# A nanobody against a Deltaproteobacteria YlxR domain protein

Target, a YlxR domain-containing protein from a Deltaproteobacteria bacterium: MSRRHVPIRSCIVCGTKKEKEALLRITLKDGRPVLDRERRMGGRGAYLCPRRECLEGLMKRKERLSYALRRSIPSQDIESFAGGLIREWGEEGE

Starting nanobody (VHH): QVQLQESGGGLVQPGGSLRLSCAASGTGAGIYFMGWYRQAPGKERELVASIYRRDFIDYAESVEGRFTISRDNVKNTLYLQMNSLKPEDTAMYYCRDFEYDSWGQGTQVTVSS

Structure prediction before any mutation:
Amino acid sequence: MSRRHVPIRSCIVCGTKKEKEALLRITLKDGRPVLDRERRMGGRGAYLCPRRECLEGLMKRKERLSYALRRSIPSQDIESFAGGLIREWGEEGE
Amino acid sequence: QVQLQESGGGLVQPGGSLRLSCAASGTGAGIYFMGWYRQAPGKERELVASIYRRDFIDYAESVEGRFTISRDNVKNTLYLQMNSLKPEDTAMYYCRDFEYDSWGQGTQVTVSS
Repeated sequence: MSRRHVPIRSCIVCGTKKEKEALLRITLKDGRPVLDRERRMGGRGAYLCPRRECLEGLMKRKERLSYALRRSIPSQDIESFAGGLIREWGEEGE
Repeated sequence: QVQLQESGGGLVQPGGSLRLSCAASGTGAGIYFMGWYRQAPGKERELVASIYRRDFIDYAESVEGRFTISRDNVKNTLYLQMNSLKPEDTAMYYCRDFEYDSWGQGTQVTVSS
């Protein structure tokens, strides 16, 4: 029997609540943040709106990712992760 | 800011095929994260397929192998190719843009036995 409700999560940047399927899921792999594209990776997840403003906001509020994942993550690892997502965003739309 | 309009629904026999379209209009129309939902009478709306950028596609288990989501960035149109249709696929189908959280009005798919 399929589930009758979908869990709600908050975007770590803007605080907006959405179904978790409508948010990008971020988790840790080998201590580094990664995008959980198929939503099948284990561990604690952090959620982010799939909007340029929130991708850029993560770059400005890097501590939000560490707080959500309950792990200290080096700023350069967060910058590399967020920068990669922002570049992918521009490539497809430009 | 994005307006969505579905089309392509209809009545089809089991085993048949339909292709749904979702035309997006509005300013800033880089459509990066979109999905198809369906809602059968008396049931909760459920995600059927989603696409993030070019390659990050997810399907509900009930449709995997039968349905294909795709996108045409020139036409700003999302597609759902539905093959091997079954009576349980009968539902109102909606497209959703996750970036702007916009929904279309839906298109009916009816698979009659």

The site joins a hydrophobic patch (Ala22, Leu24, Leu35, Pro50) with the acidic Glu19 and Glu21, a loop carrying Arg37 to Arg39, and a helix bearing Glu88, Trp89 and Glu92. The binder meets it with all three CDRs and some framework residues.

Structures and effects on binding are all computed, not measured. Each design mutates the running best, initially the starting nanobody, and is compared with it. Numbering is sequential along each chain rather than by an antibody scheme.

## CDR3 and CDR2 among the target's charges

Under E99R, predicted binding to the target is better. Glu99 in CDR3 lies against target Arg51 and Trp89, whereas Arg99 rests on Pro50. Binder Arg53 also gains a salt bridge to target Glu88. Reversing the charge may suit the nearby acidic helix, though the new residue's own contact does not explain the gain. E99R is carried forward.

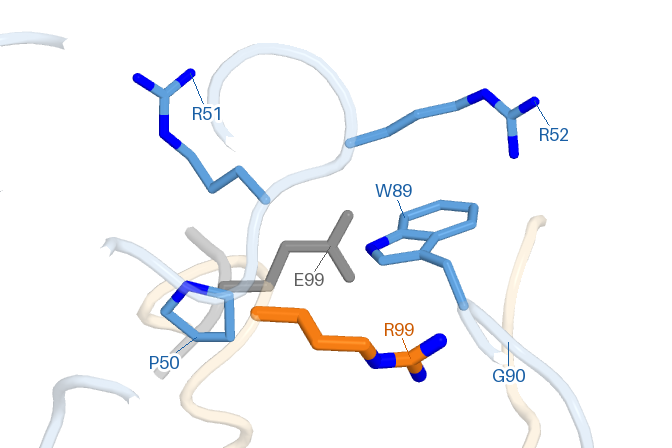
E99R near target Pro50, Arg51 and Trp89, with the old side chain gray, the new one orange and target residues blue. Only one of the repeated predictions is pictured each time, with dashes for its possible hydrogen bonds; the discussion ignores those that don't recur across predictions.

In terms of predicted binding, R53G puts the binder on par with the running best. Arg53 in CDR2 forms a salt bridge and a backbone hydrogen bond with target Glu88, while glycine only grazes Trp89. The binder repositions: its Tyr52 leaves target Leu24 and Leu35, but its Phe33 reaches Trp89 and its Glu44 pairs with Arg3. These gains may offset the losses. Arg53 stays.

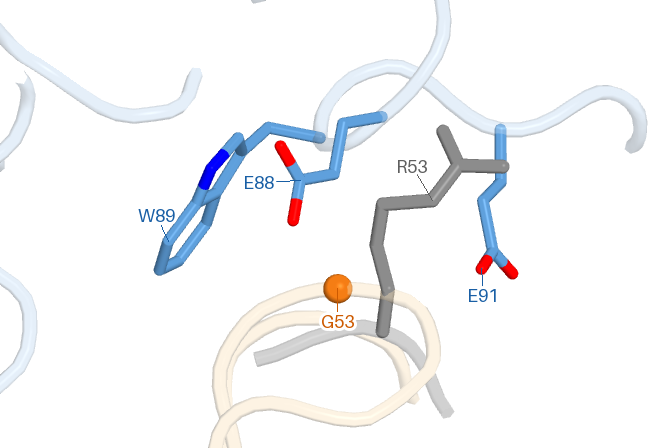
R53G with target Glu88, Trp89 and Glu91, the old binder overlaid on the new pose.

The R96N variant is predicted to bind less strongly. Arg96 in CDR3 forms a salt bridge with target Glu19, and with asparagine the complex cannot be modelled reliably. A short, neutral amide presumably lacks the reach and charge for that pairing.

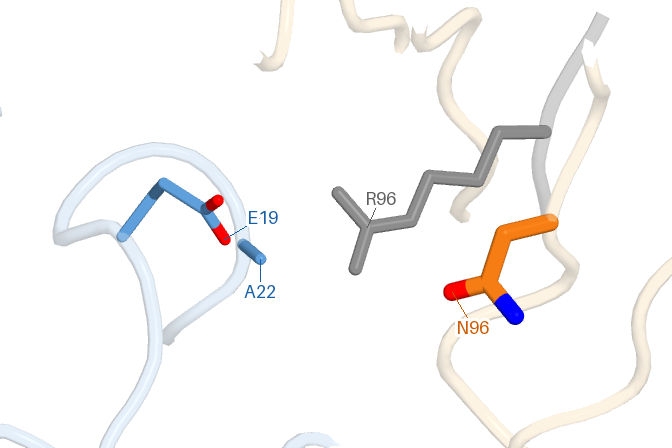
R96N beside target Glu19 and Ala22.

## CDR1 and the hydrophobic patch

F33L greatly weakens predicted binding to the target. Phe33 in CDR1 sits against target Leu24 and Pro50, and the leucine variant has no dependable placement. Since leucine is also hydrophobic, the patch seems to need the ring's size and flat shape.

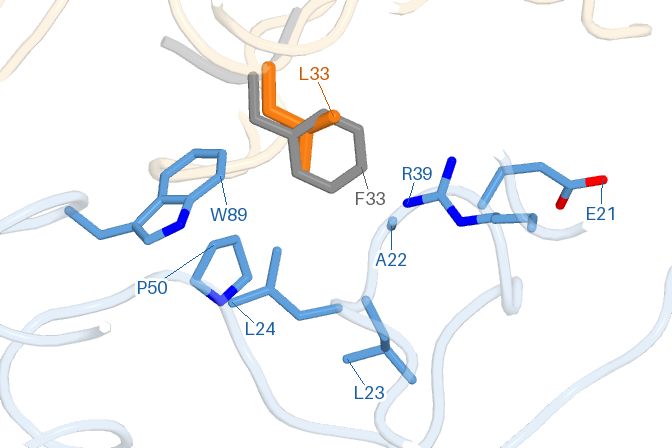
F33L among target Ala22, Leu24 and Pro50.

Were the binder to take on F33S and D58G, the expected result would be a large loss of binding. Serine removes the ring from target Leu24 and Pro50, while glycine removes CDR2 Asp58, which only brushes target Arg40. The binder's position again becomes uncertain. F33L makes the missing ring the likelier cause, but the two mutations are not separated.

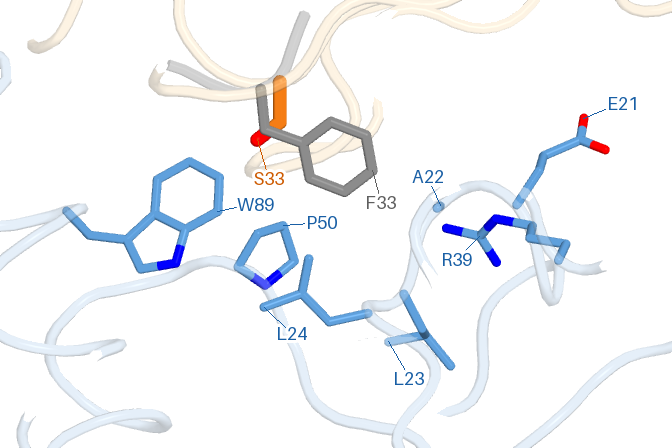
F33S among target Ala22, Leu24 and Pro50.

## CDR2 and CDR3 around the patch

The binder bearing D55T and F98Y outperforms the running best in the predictions. In CDR2, Asp55 has no consistent partner, while Thr55 lightly touches target Arg37 and Glu38. In CDR3, Tyr98 keeps the phenylalanine's contact with target Ala22 and adds Glu21. Binder Arg53 loses its salt bridge to Glu88. Removing a negative charge near Glu38 could help, as could the wider ring contact, but this design cannot distinguish them. Both mutations are kept.

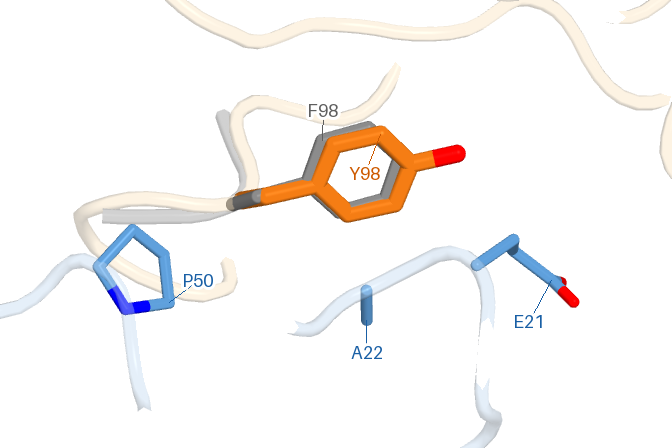
F98Y with target Glu21, Ala22 and Pro50.

Under R99N, modelled binding is far worse. Arg99 lies against target Trp89 in the running best, and the asparagine variant yields no trustworthy complex. The shorter, uncharged side chain may be unable to replace arginine along the indole ring.

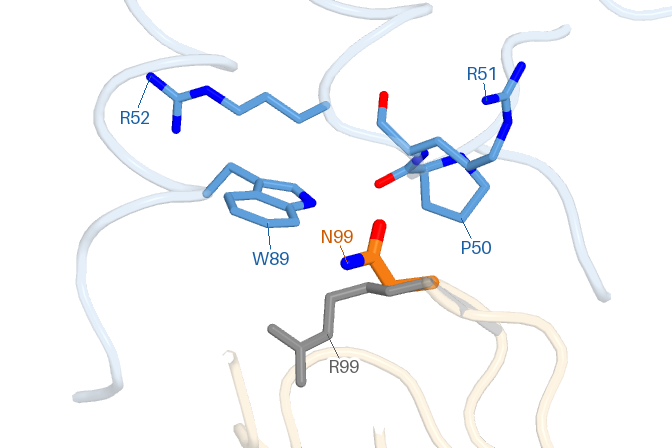
R99N near target Pro50 and Trp89, the variant overlaid on the earlier design's pose.

As a binder of this target, the Y59E design is predicted to be superior to the running best. Tyr59 in CDR2 makes no lasting contact, whereas Glu59 forms a salt bridge with target Arg39. Binder Ile57 also settles against target Glu38. An idle position now supplies a complementary charge, which plausibly secures this edge of the interface. Y59E is carried forward.

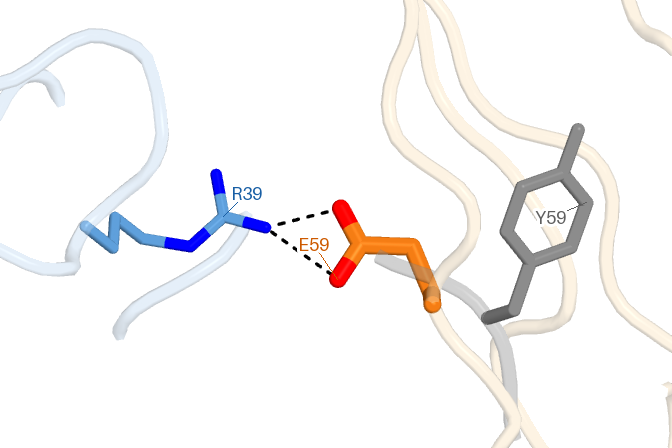
Y59E and target Arg39.

The Y52S variant is expected to bind far less strongly. Tyr52 in CDR2 covers target Leu24, Leu35 and Arg37 and hydrogen-bonds to Glu88. Serine touches Trp89 instead, in a shifted complex where binder Phe33 also meets Trp89. Binder Thr55 and Ile57 lose target Glu38, and binder Arg54 comes close to the like-charged Arg37. Serine keeps a hydroxyl but apparently cannot replace the ring that covers the leucines and holds that group out toward Glu88.

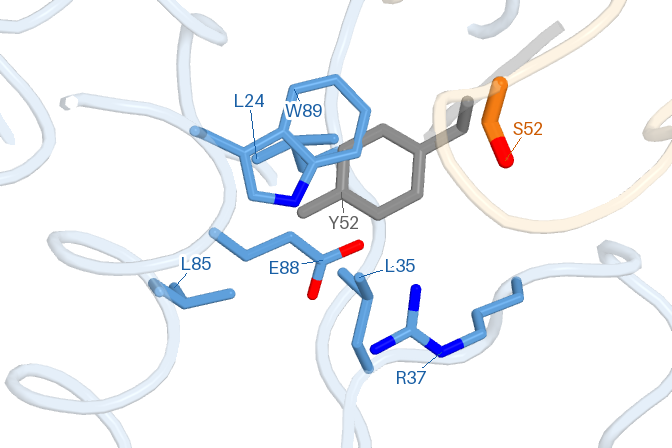
Y52S with target Leu24, Leu35, Arg37, Glu88 and Trp89.

R99L is predicted to weaken binding sharply. It replaces the arginine lying on target Trp89, and no reliable binding geometry emerges. Leucine fares no better than asparagine, so a hydrophobic side chain alone seems insufficient.

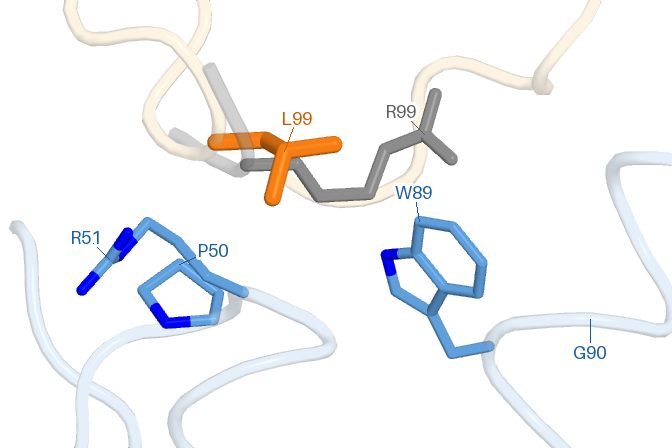
R99L near target Pro50, Arg51 and Trp89.

## The rim around target Trp89 and Pro50

Were the binder to take on G30R, no real change in binding would be expected. Gly30 in CDR1 skims target Glu92, and arginine extends this only to glancing contacts with Gly90 and Glu91. It forms no salt bridge, and binder Arg53 loses its hydrogen bond to the Glu88 backbone. Merely placing a positive charge near the acidic helix appears to add little. Gly30 stays.

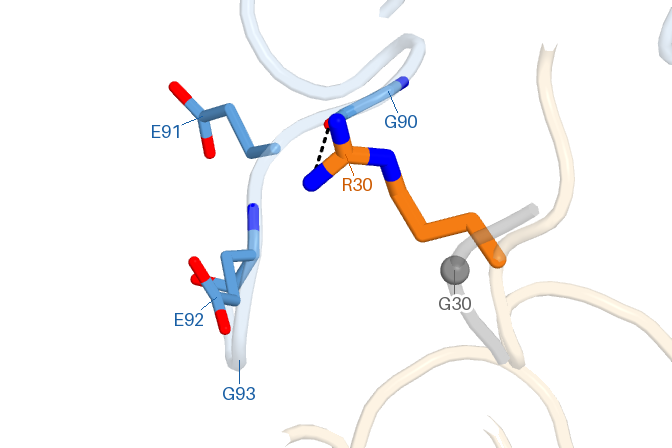
G30R beside target Gly90, Glu91 and Glu92.

The binder bearing G28Q performs like the running best in the models. Gly28 in CDR1 has no regular target contact, while glutamine leans on Trp89. This peripheral contact may be too exposed to matter, and the mutation is not kept.

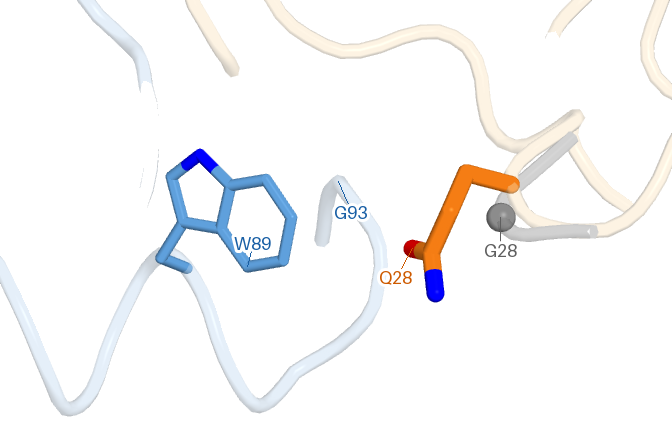
G28Q with target Trp89 and Gly93.

Under Y32R and Y100W together, computed binding is essentially unaffected. Tyr32 in CDR1 contacts target Glu88 and Trp89, while Arg32 lies along Trp89 and Glu92 and hydrogen-bonds to the Trp89 backbone. In CDR3, Trp100 trades the tyrosine's faint contact with target Trp89 for an equally faint one with Arg51. Binder Tyr52 also reaches Trp89. The mutations could each be neutral or could cancel out, and neither is kept.

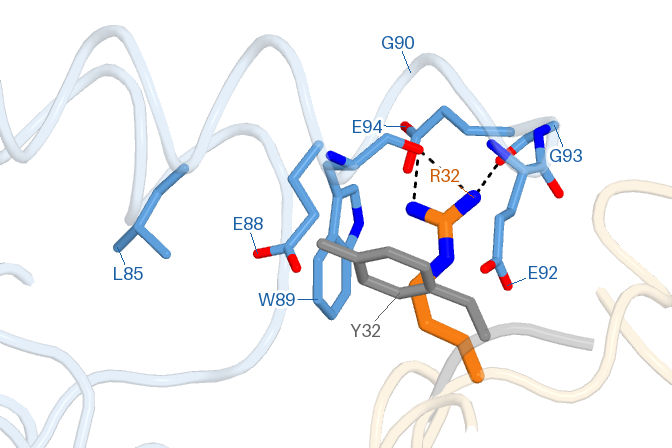
Y32R with target Glu88, Trp89 and Glu92.

In terms of predicted binding, Y98F leaves the binder level with the running best. Phenylalanine keeps target Ala22 and gives up Glu21, so the hydroxyl seems dispensable. This suggests that D55T drove the earlier paired gain, although it is never tested alone and the binder has since acquired Glu59. Tyr98 stays.

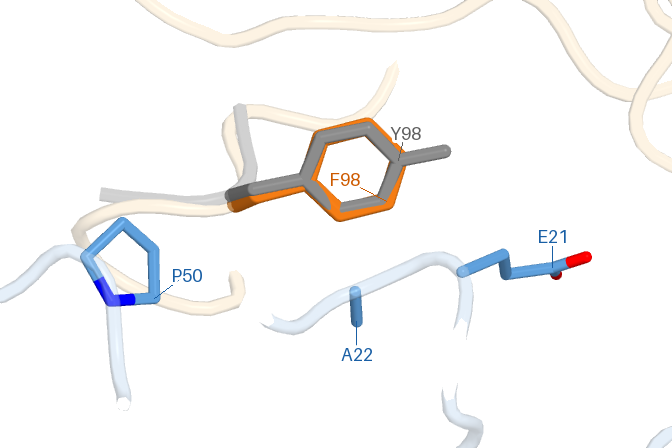
Y98F with target Glu21, Ala22 and Pro50.

The Y32L variant is predicted to bind more strongly. Where tyrosine contacts target Glu88 and Trp89, leucine fits against Trp89 and Glu92. Binder Tyr52 gains a hydrogen bond to Trp89, and framework Glu44 meets target Arg3. Binder Arg53 loses its hydrogen bond to the Glu88 backbone but gains contact with Glu92. A compact nonpolar side chain may let its neighbours sit better against the helix. Y32L is carried forward.

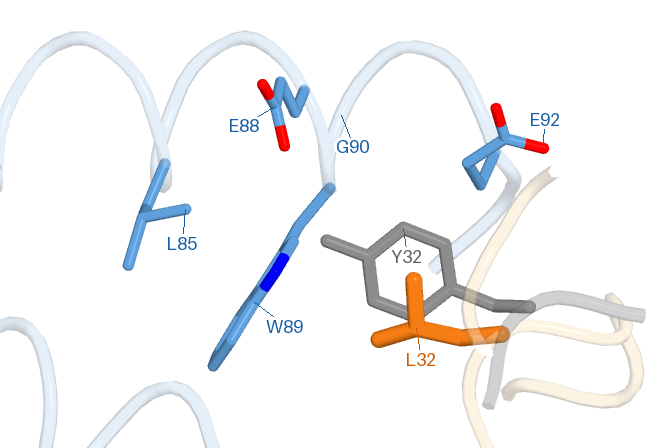
Y32L with target Glu88, Trp89 and Glu92.

R99W severely weakens modelled binding. Arg99 rests on target Pro50 in the running best, and the tryptophan variant cannot be placed with confidence. Bulk evidently does not substitute for arginine. Its flexibility and charge may both matter, but the contacts do not settle why this position is so selective.

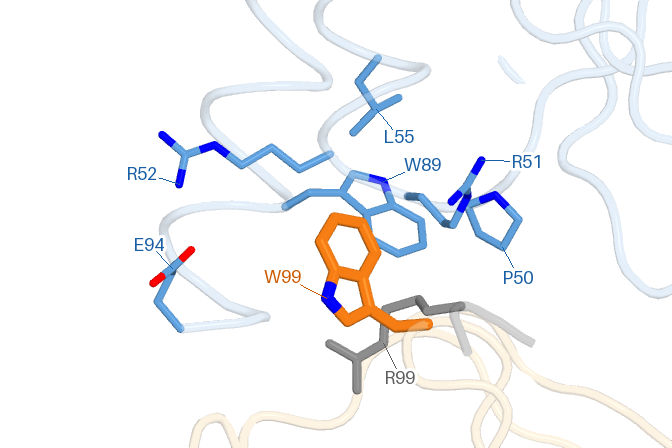
R99W among target Pro50, Arg51 and Trp89.

## The assembled interface

The best design overall carries Y32L, D55T, Y59E, F98Y and E99R. It is predicted to bind far better than the starting nanobody, with a confidently modelled interface.

Final nanobody: QVQLQESGGGLVQPGGSLRLSCAASGTGAGILFMGWYRQAPGKERELVASIYRRTFIDEAESVEGRFTISRDNVKNTLYLQMNSLKPEDTAMYYCRDYRYDSWGQGTQVTVSS

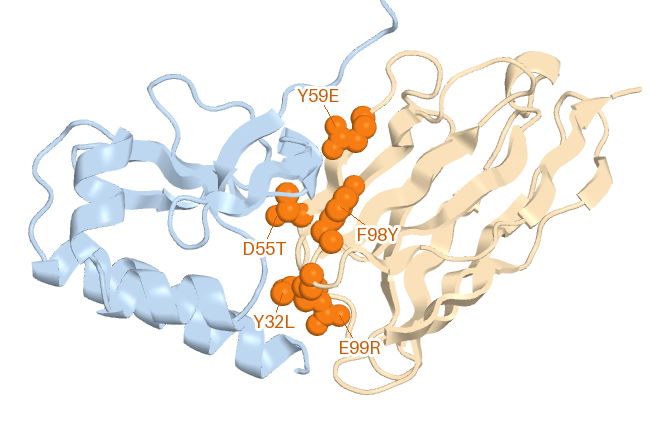
The whole final complex, with the target pale blue, the binder pale orange and side chains that differ from the start as orange spheres.

## What the target wants

The predictions favor aromatic rings on the hydrophobic patch: binder Phe33 against target Leu24 and Pro50, and binder Tyr52 across Leu24 and Leu35 with its hydroxyl toward the helix. Around these they favor matched charges, with binder Arg96 at target Glu19 and Glu21 and binder Glu59 at target Arg39. Arginine is the best residue tried at binder position 99, beside target Pro50 and Trp89.

At binder position 32 the models prefer leucine to tyrosine against target Trp89. Position 98 accepts phenylalanine or tyrosine, and threonine at 55 is probably helpful. Binder Arg53, Arg54 and Arg71 all pair with the acidic helix in the final model, though Arg53 proves replaceable in an earlier design and the other two are untested.

The changes to avoid, by these predictions, are shrinking the binder's rings at 33 and 52, replacing Arg96 with a short neutral residue, and putting asparagine, leucine or tryptophan at 99. The larger side chains tried at binder positions 28 and 30 add contacts without a predicted benefit.